# A nanobody interface on a Marinomonas MGMT family protein

The chosen site on this MGMT family protein from Marinomonas mixed nonpolar side chains with acidic and basic ones, spread over helices, strands and loops. A binder had to cover the nonpolar surface while leaving the nearby charged groups either paired or exposed to water. All structures and binding effects reported here were computed, and none was measured.

Target sequence: MTNQAIDNFKSQVFLILNNVPRGECIAYGELAALAGFPNHARQVGAMMKNLPKDTNLPWHRVVNARKRISFPENTEGYLRQKEKLEQEGWVIIGTKLAMKTD

Starting nanobody (VHH) sequence: EVQLVESGGGQVETGGSLRLSCQASGSISNYFLMAWFRQRPGKEREFVATIFSNSDVTTYGSSVKGRFTISRDNAKSTVYLQMNSLKPEDTAVYYCYARRSLRDSWGQGTQVTVSS

Modelled complex:
């Protein structure tokens, strides 16, 4: 992947993510595929990890392919993501997004 | 789960145009994302174009940008792909895709063949 392709990939990932609405979620692999580079879920994960703490991007709406929060339970990242998802109507059981209440 | 049926595929000469349609069995306004993918012979399925239901933002794969246009008509529950300036490398089965929450749906595909 060239430097130009990496920049294009990142721009597309952020564009798509910014358009995932409240109460929806998307998997790392889906986001990568829609940004034009299937099989790049780990690179999407790295992009989420490198976001500023005060970002307005809805990183909390990105989950793994098993519909789970990727942060280990009870870490700061897990608690932040769980809280944001619950505010959007998700029921979280352990790390699993189980159902929506609204 | 929505059912998606693609139509409009066929044979066309290089430089020609086709318009694909994707008819949904229910309202598409409930799906935050609709998209087209394609699978070229011997290749993996690849992204072509995306349209978001609430913002009308569109995105395109680099190989089709400027030649293809995705659009939708919510009243008809239909998503379109206008394909212009077609090339032989656009030959593929084209699939409609819809995404909502934890659910996705794929159409069965429509063949597009671009001859020289």
């Amino acid at each position: 992947m060239t430097n130009q392709a990496i920049d294009n990939f990142k721009s597309q990932v952020f564009l798509i993510l910014n358009n995932v609405p409240r109460g929806e979620c998307i998997a790392y692999g889906e986001l990568a595929a829609l940004a034009g580079f299937p099989n790049h879920a780990r690179q999407v994960g790295a992009m989420m990890k490198n976001l500023p703490k005060d970002t307005n991007l809805p990183w909390h709406r990105v989950v793994n392919a098993r519909k789970r929060i990727s942060f280990p339970e009870n870490t700061e990242g897990y608690l932040r993501q769980k809280e944001k998802l619950e505010q959007e109507g998700w029921v979280i059981i352990g790390t699993k997004l189980a159902m929506k209440t609204d | 789960e929505v059912q998606l049926v693609e139509s409009g595929g066929g044979q066309v000469e290089t430089g020609g145009s086709l318009r694909l349609s994707c008819q949904a069995s229910g309202s598409i306004s409930n799906y935050f994302l609709m998209a087209w993918f394609r699978q070229r012979p011997g290749k993996e399925r690849e992204f072509v174009a995306t349209i978001f239901s609430n913002s009308d933002v569109t995105t395109y794969g680099s190989s089709v940008k400027g030649r293809f246009t995705i659009s939708r008509d919510n009243a008809k529950s239909t998503v379109y792909l206008q394909m212009n300036s077609l090339k032989p490398e656009d030959t593929a089965v084209y699939y409609c895709y819809a995404r909502r929450s934890l659910r996705d749906s794929w159409g069965q595909g429509t063949q597009v063949t671009v001859s020289s």

Residues are numbered sequentially along each chain, without an antibody numbering scheme. Each round mutated the template, the best design up to that point, and was compared with it.

In the starting model, binder Phe32 of CDR1 lay against a target loop, while CDR2 met target Leu15, Ile16 and Asn19. Framework residues Phe37 and Phe47 covered target Leu34. CDR3 bonded to target Glu24 and Glu30 and reached target Trp90.

## CDR1 and CDR3 around target Glu24

Round 1 made Phe32Ile in CDR1, and the design ranked worse. The phenyl ring had rested against target Val20, Pro21 and Glu24, whereas isoleucine reached only Pro21 and Glu24. A shorter, branched side chain probably could not span this loop as the flat ring did.

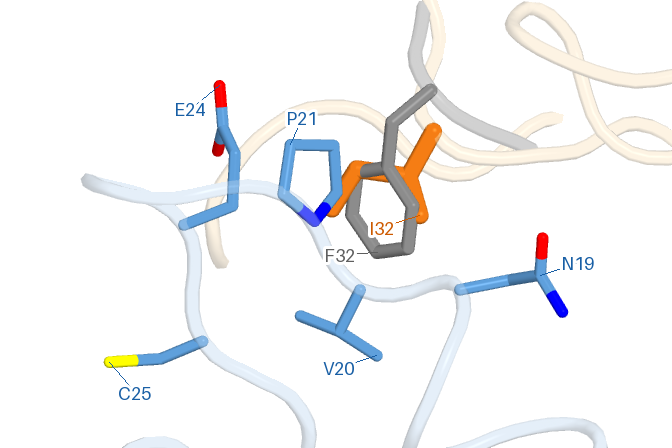
Phe32Ile near target Val20, Pro21 and Glu24, with the old side chain in gray, the new one in orange and target residues in blue. Each close-up shows one of several predicted models, with close polar atoms joined by dashes; some don't hold up in repeat predictions, and the text doesn't count them.

Round 2 combined Phe32Leu with Asp104Asn in CDR3, and the predicted effect was negative. Leucine kept only the contact with target Val20. Asparagine removed a like-charge approach to target Glu30 but found no lasting partner. Elsewhere, binder Ser101 lost its backbone hydrogen bond to target Glu24, and binder Phe47 gained contact with target Gly36. Reduced loop coverage was a plausible cause, although the mutations were not separated.

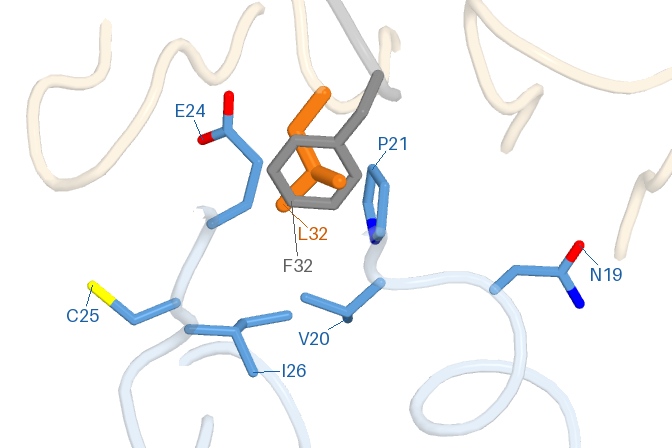
Phe32Leu beside target Val20, Pro21 and Glu24.

Ser101Leu, in CDR3, was predicted to bind better in round 3 and became the template. Serine had hydrogen-bonded to target Glu24 through both backbone and side chain, and had touched target Trp90. Leucine kept the backbone bond and lay against both Trp90 and target Lys100. The added nonpolar contact apparently outweighed a hydroxyl bond that water could replace.

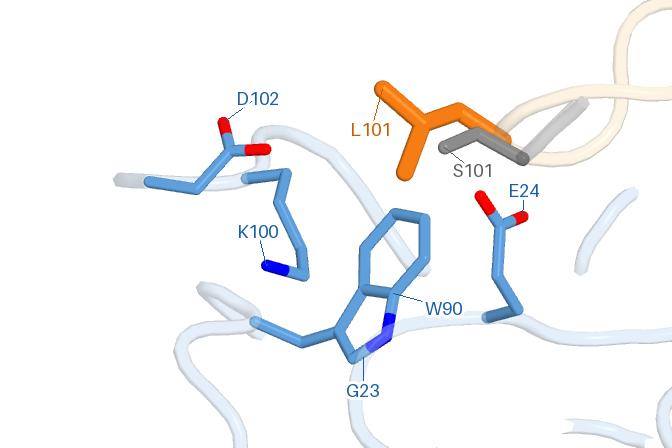
Ser101Leu among target Glu24, Trp90 and Lys100.

Round 4 paired Phe32Arg with Phe52Tyr in CDR2, and the result ranked far worse. Phe32 had covered the target's Val20 loop, and Phe52 had met target Ile16 and Asn19. The mutant could not be placed reliably, so its contacts were unknown. Both mutations added polarity at largely nonpolar contacts, and either could have been responsible.

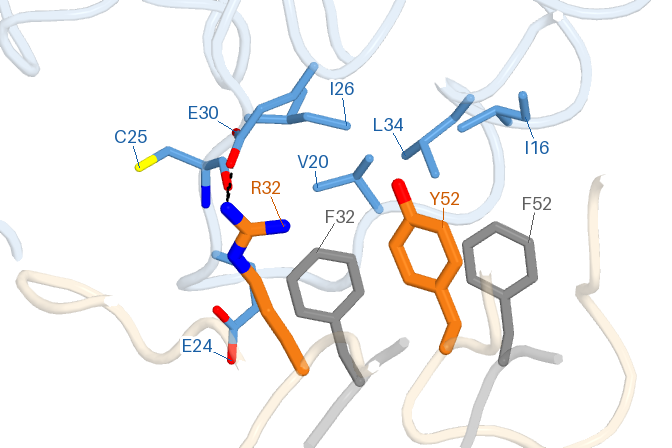
Phe32Arg and Phe52Tyr with target Ile16, Val20, Glu24 and neighboring residues.

In round 5, Leu101Glu was inferior by the score. Glutamate retained the backbone bond to target Glu24 and the contacts with target Trp90 and Lys100, and it added a salt bridge to that lysine. The cost of partly desolvating a carboxylate beside Trp90, close to the acidic Glu24, may have exceeded the value of the ion pair.

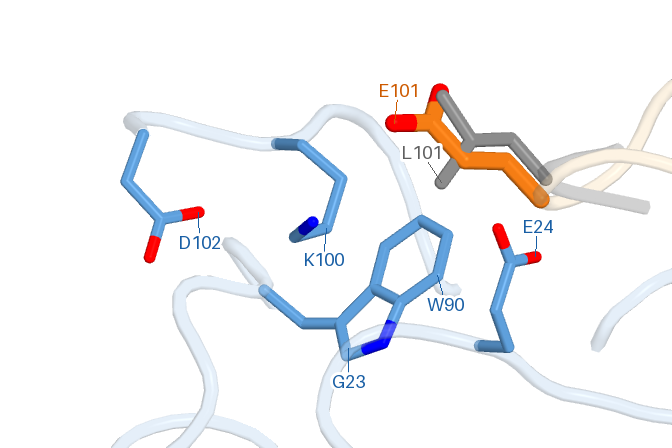
Leu101Glu near target Glu24, Trp90 and Lys100.

## CDR2 near target Asn19, with CDR1 and CDR3 positions

Val57His, in CDR2, had a strongly negative predicted effect in round 6. Valine had sat against target Asn19, while histidine only grazed Asn19 and Leu15. The larger, more polar ring seemed a poor fit where a compact side chain had served.

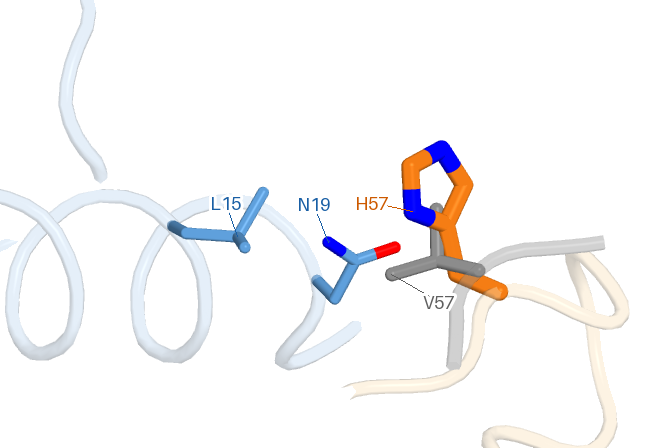
Val57His beside target Leu15 and Asn19.

Round 7 introduced Asn54Tyr in CDR2, which left the ranking about unchanged. Tyrosine turned a marginal contact with target Pro21 into a firm one, as aromatic rings often do with proline. However, binder Leu101 lost contact with target Lys100, and the gain and loss may have canceled. The template kept Asn54.

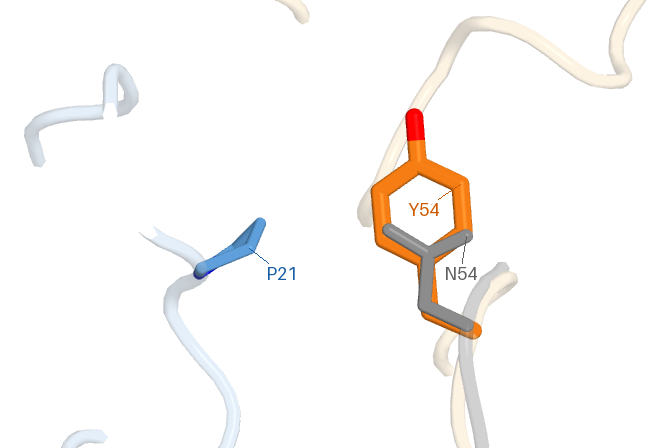
Asn54Tyr next to target Pro21.

The round 8 design, carrying Met34Leu in CDR1 and Leu101Ser, was predicted to bind worse. Neither residue at binder position 34 made steady contact with the target. Serine restored the side-chain hydrogen bond to target Glu24 but did not hold Trp90 or Lys100. This agreed with round 3, although Met34Leu could also have contributed.

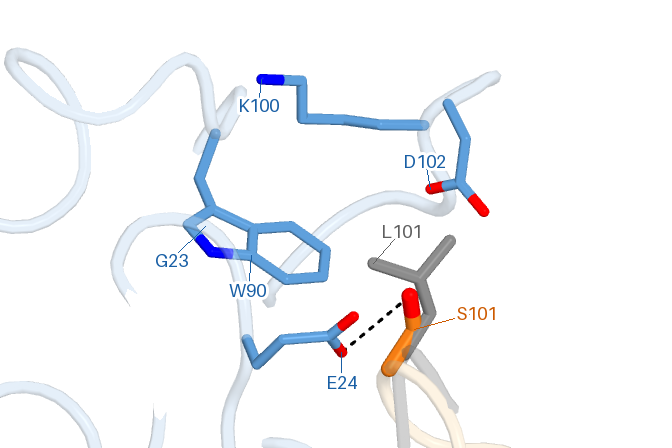
Leu101Ser with target Glu24, Trp90 and Lys100.

Round 9 joined Asn30Ser in CDR1 with Phe52Glu, and the design ranked far worse. Asn30 had no regular target partner, whereas Phe52 had covered target Ile16 and Asn19. No dependable binding geometry emerged for the mutant. A charge in place of the ring was the likelier cause, consistent with round 4, but Phe52 was never mutated alone.

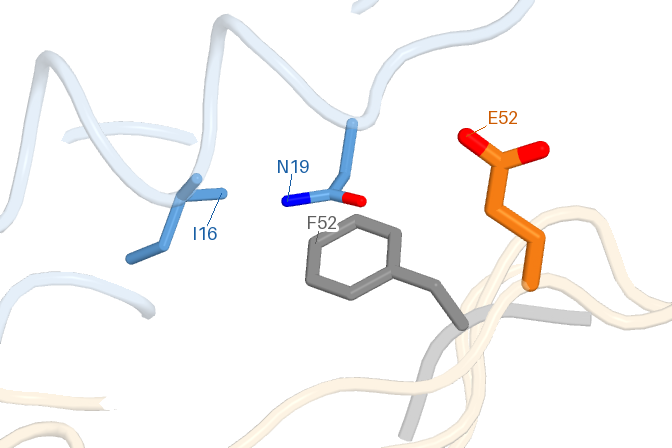
Phe52Glu near target Ile16 and Asn19.

## CDR3 and the adjoining CDR1

For Leu102Tyr in CDR3, tested in round 10, the predicted effect was negative. Leucine had nestled among target Cys25, Lys67, Trp90 and Leu97, while tyrosine kept only Cys25 and Lys67. Binder Glu44 gained a hydrogen bond to target Asn39, and binder Arg99 a salt bridge to target Glu24, but these did not compensate. The long, rigid side chain probably did not fit the nonpolar surface of Trp90 and Leu97.

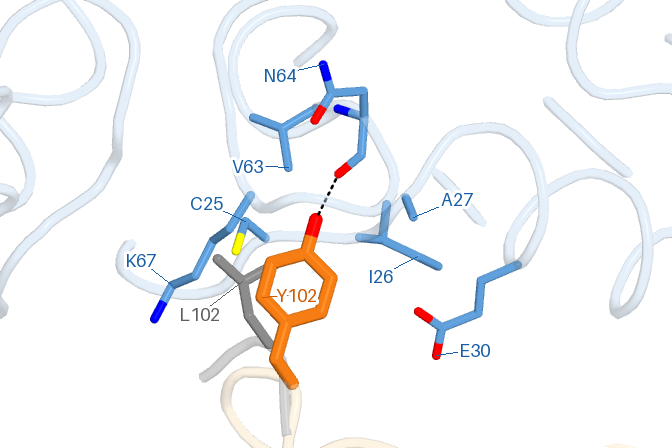
Leu102Tyr near target Cys25, Ile26, Glu30 and Lys67.

Arg103Ser, in CDR3, was superior by the score in round 11 and was carried forward. Neither side chain touched the target consistently. Elsewhere, binder Glu44 hydrogen-bonded to target Asn39, and binder Arg99 came near the like charge of target Lys67. These contacts did not clearly explain the gain, which may have arisen from the loop's shape or reduced positive charge.

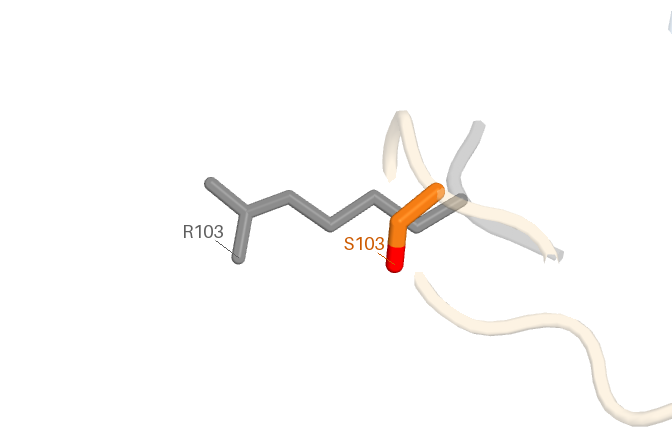
Arg103Ser, with no target residue close enough to be drawn.

Round 12 tested Met34Leu alone, and it ranked worse. Binder position 34 again stayed clear of the target, and the only difference at the interface was an added contact between binder Leu101 and target Glu24. The contacts left the loss unexplained. Methionine may have supported CDR1 from within the nanobody.

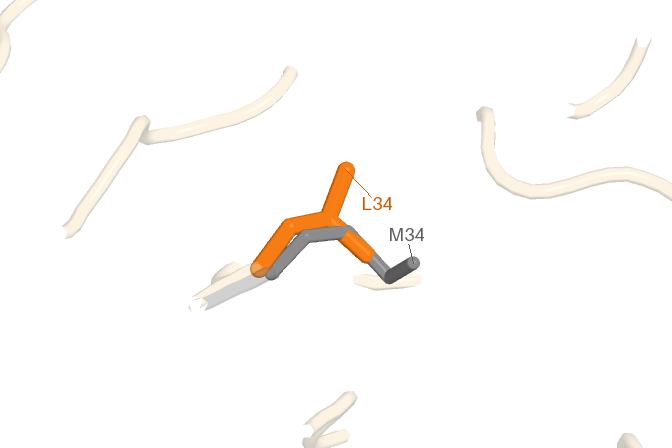
Met34Leu, with no target residue near enough to appear.

In round 13, Arg99Lys in CDR3 had a roughly neutral predicted effect and was not adopted. Arginine had formed a salt bridge with target Glu30 and a hydrogen bond to the backbone of target Cys25. Lysine kept the bridge, lost the backbone bond, touched target Ile26 and avoided the like charge of target Lys67. Binder Leu102 gained a backbone hydrogen bond to Lys67, but binder Tyr97 lost its bond to Glu30 and binder Asp104 moved near that carboxylate. The gains and losses appeared to balance.

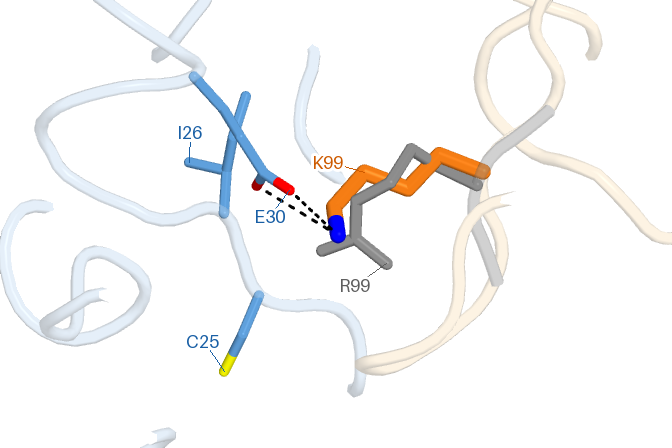
Arg99Lys with target Cys25, Ile26 and Glu30.

Arg100Leu, also in CDR3, was predicted to bind far worse in round 14. Both side chains merely brushed target Glu24, and the mutant even gained contacts from binder Phe37 to target Ala33 and from binder Leu101 to Glu24. Direct contacts therefore did not account for the large loss. Arginine may have attracted Glu24 at a distance or helped shape CDR3.

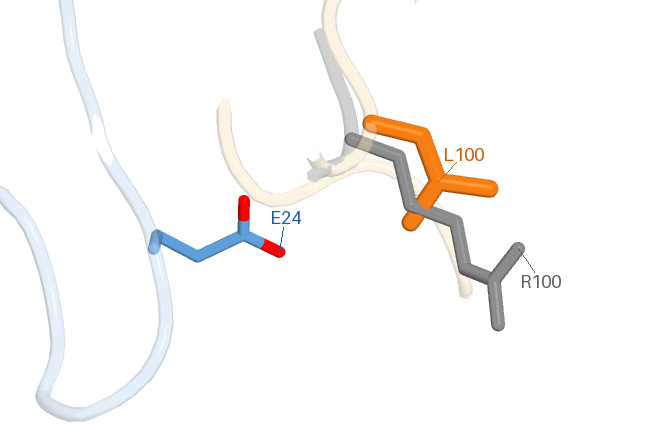
Arg100Leu near target Glu24.

Round 15 made Phe32His, which was far inferior by the score. Histidine stayed against target Pro21 and Glu24 and hydrogen-bonded to the latter, but it lost Val20. Among other shifts, binder Leu101 left target Trp90 and binder Asp104 approached target Glu30. Together with the earlier variants, this suggested that the position needed a ring both broad and nonpolar.

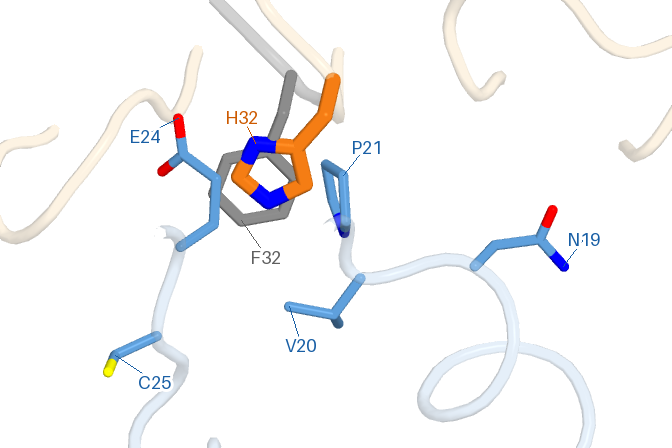
Phe32His beside target Val20, Pro21 and Glu24.

## CDR2 and CDR3 facing the target's glutamates

Round 16 combined Ser53Thr and Asn54Arg in CDR2, and the design ranked better, becoming the template. Position 53 made no sustained target contact with either residue. Arginine lay along target Pro21, which asparagine had only skimmed, and formed a salt bridge with target Glu24. Since tyrosine had reached Pro21 without a net gain, the charge pairing was a plausible source of the improvement, although a contribution from Thr53 could not be excluded.

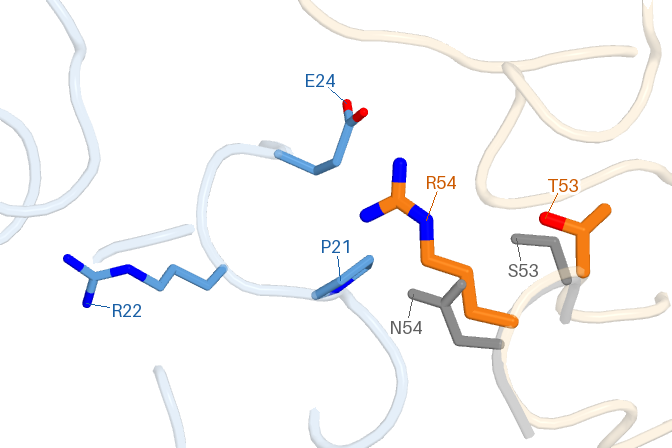
Asn54Arg and Ser53Thr near target Pro21, Arg22 and Glu24.

Arg99Lys was tested on this template in round 17, and its predicted effect was negative. Lysine again kept the salt bridge to target Glu30, touched target Ile26 and gave up the hydrogen bond to the target Cys25 backbone. Binder Tyr97 also lost its packing against Glu30. The bond from binder Leu102 to target Lys67 gained in round 13 was not gained here, which may explain why the same mutation now carried a cost.

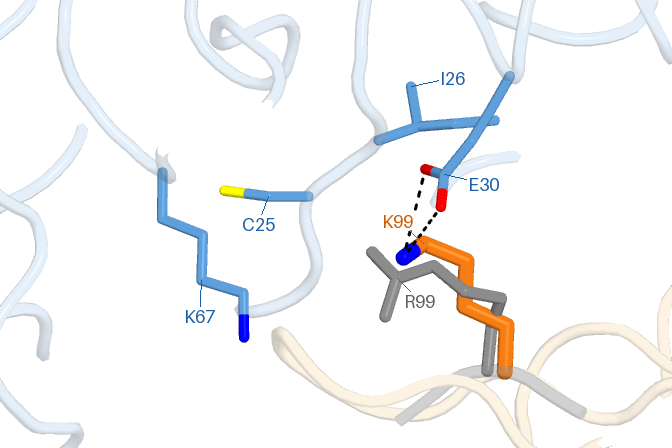
Arg99Lys among target Cys25, Ile26, Glu30 and Lys67.

In round 18, Arg100Asn ranked far worse. Asparagine, like arginine, made only glancing contact with target Glu24. Binder Leu33, Phe47 and Leu101 gained contacts with target Leu34, Gly36 and Glu24, respectively, so the contacts again offered no explanation. A polar and a nonpolar replacement had both been costly, pointing to arginine's charge or its role in loop structure.

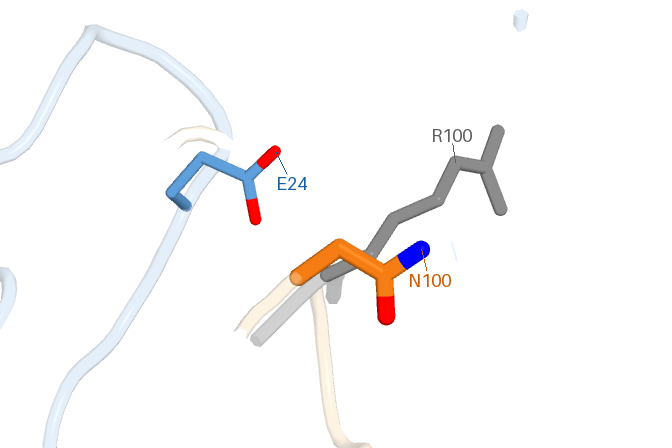
Arg100Asn near target Glu24.

## The assembled interface

The best design was the one from round 16, carrying Ser53Thr, Asn54Arg, Ser101Leu and Arg103Ser. It ranked far better than the starting nanobody, and its interface was predicted with confidence. In this model, binder Asp104 formed a salt bridge with target Lys67.

Final sequence: EVQLVESGGGQVETGGSLRLSCQASGSISNYFLMAWFRQRPGKEREFVATIFTRSDVTTYGSSVKGRFTISRDNAKSTVYLQMNSLKPEDTAVYYCYARRLLSDSWGQGTQVTVSS

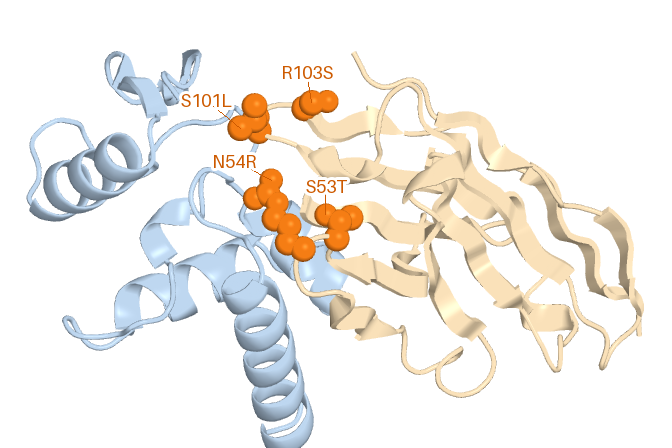
The final complex, with the target in pale blue, the binder in pale orange and the side chains that differ from the start as orange spheres.

## What the target wants from a binder

The predictions favored nonpolar side chains of specific shapes. Phenylalanine at binder position 32 spanned target Val20, Pro21 and Glu24, and compact Val57 suited target Asn19. Leucines at binder positions 101 and 102 covered the surface around target Trp90 and Leu97. Phe52 beside target Ile16 also appeared important, although that evidence came only from double mutants. Binder Phe37 and Phe47 on target Leu34, Ser55 on Asn19, Thr59 on Leu15 and Tyr97 on Glu30 completed the interface but were not varied.

The predictions also favored positive charge facing the target's glutamates. Binder Arg99 paired with Glu30 while bonding to the Cys25 backbone, and lysine at best matched it. Binder Arg54, introduced with Thr53, paired with Glu24. Away from close contact, the preferred binder residues were Arg100, Met34 and Ser103.

The changes to avoid, by these calculations, were replacing binder Arg100, putting polar or aliphatic residues at position 32, placing larger rings at 57 or 102, and using serine or glutamate at 101. An added hydrogen bond or salt bridge did not improve predicted binding when it came at the expense of a well-fitted nonpolar side chain.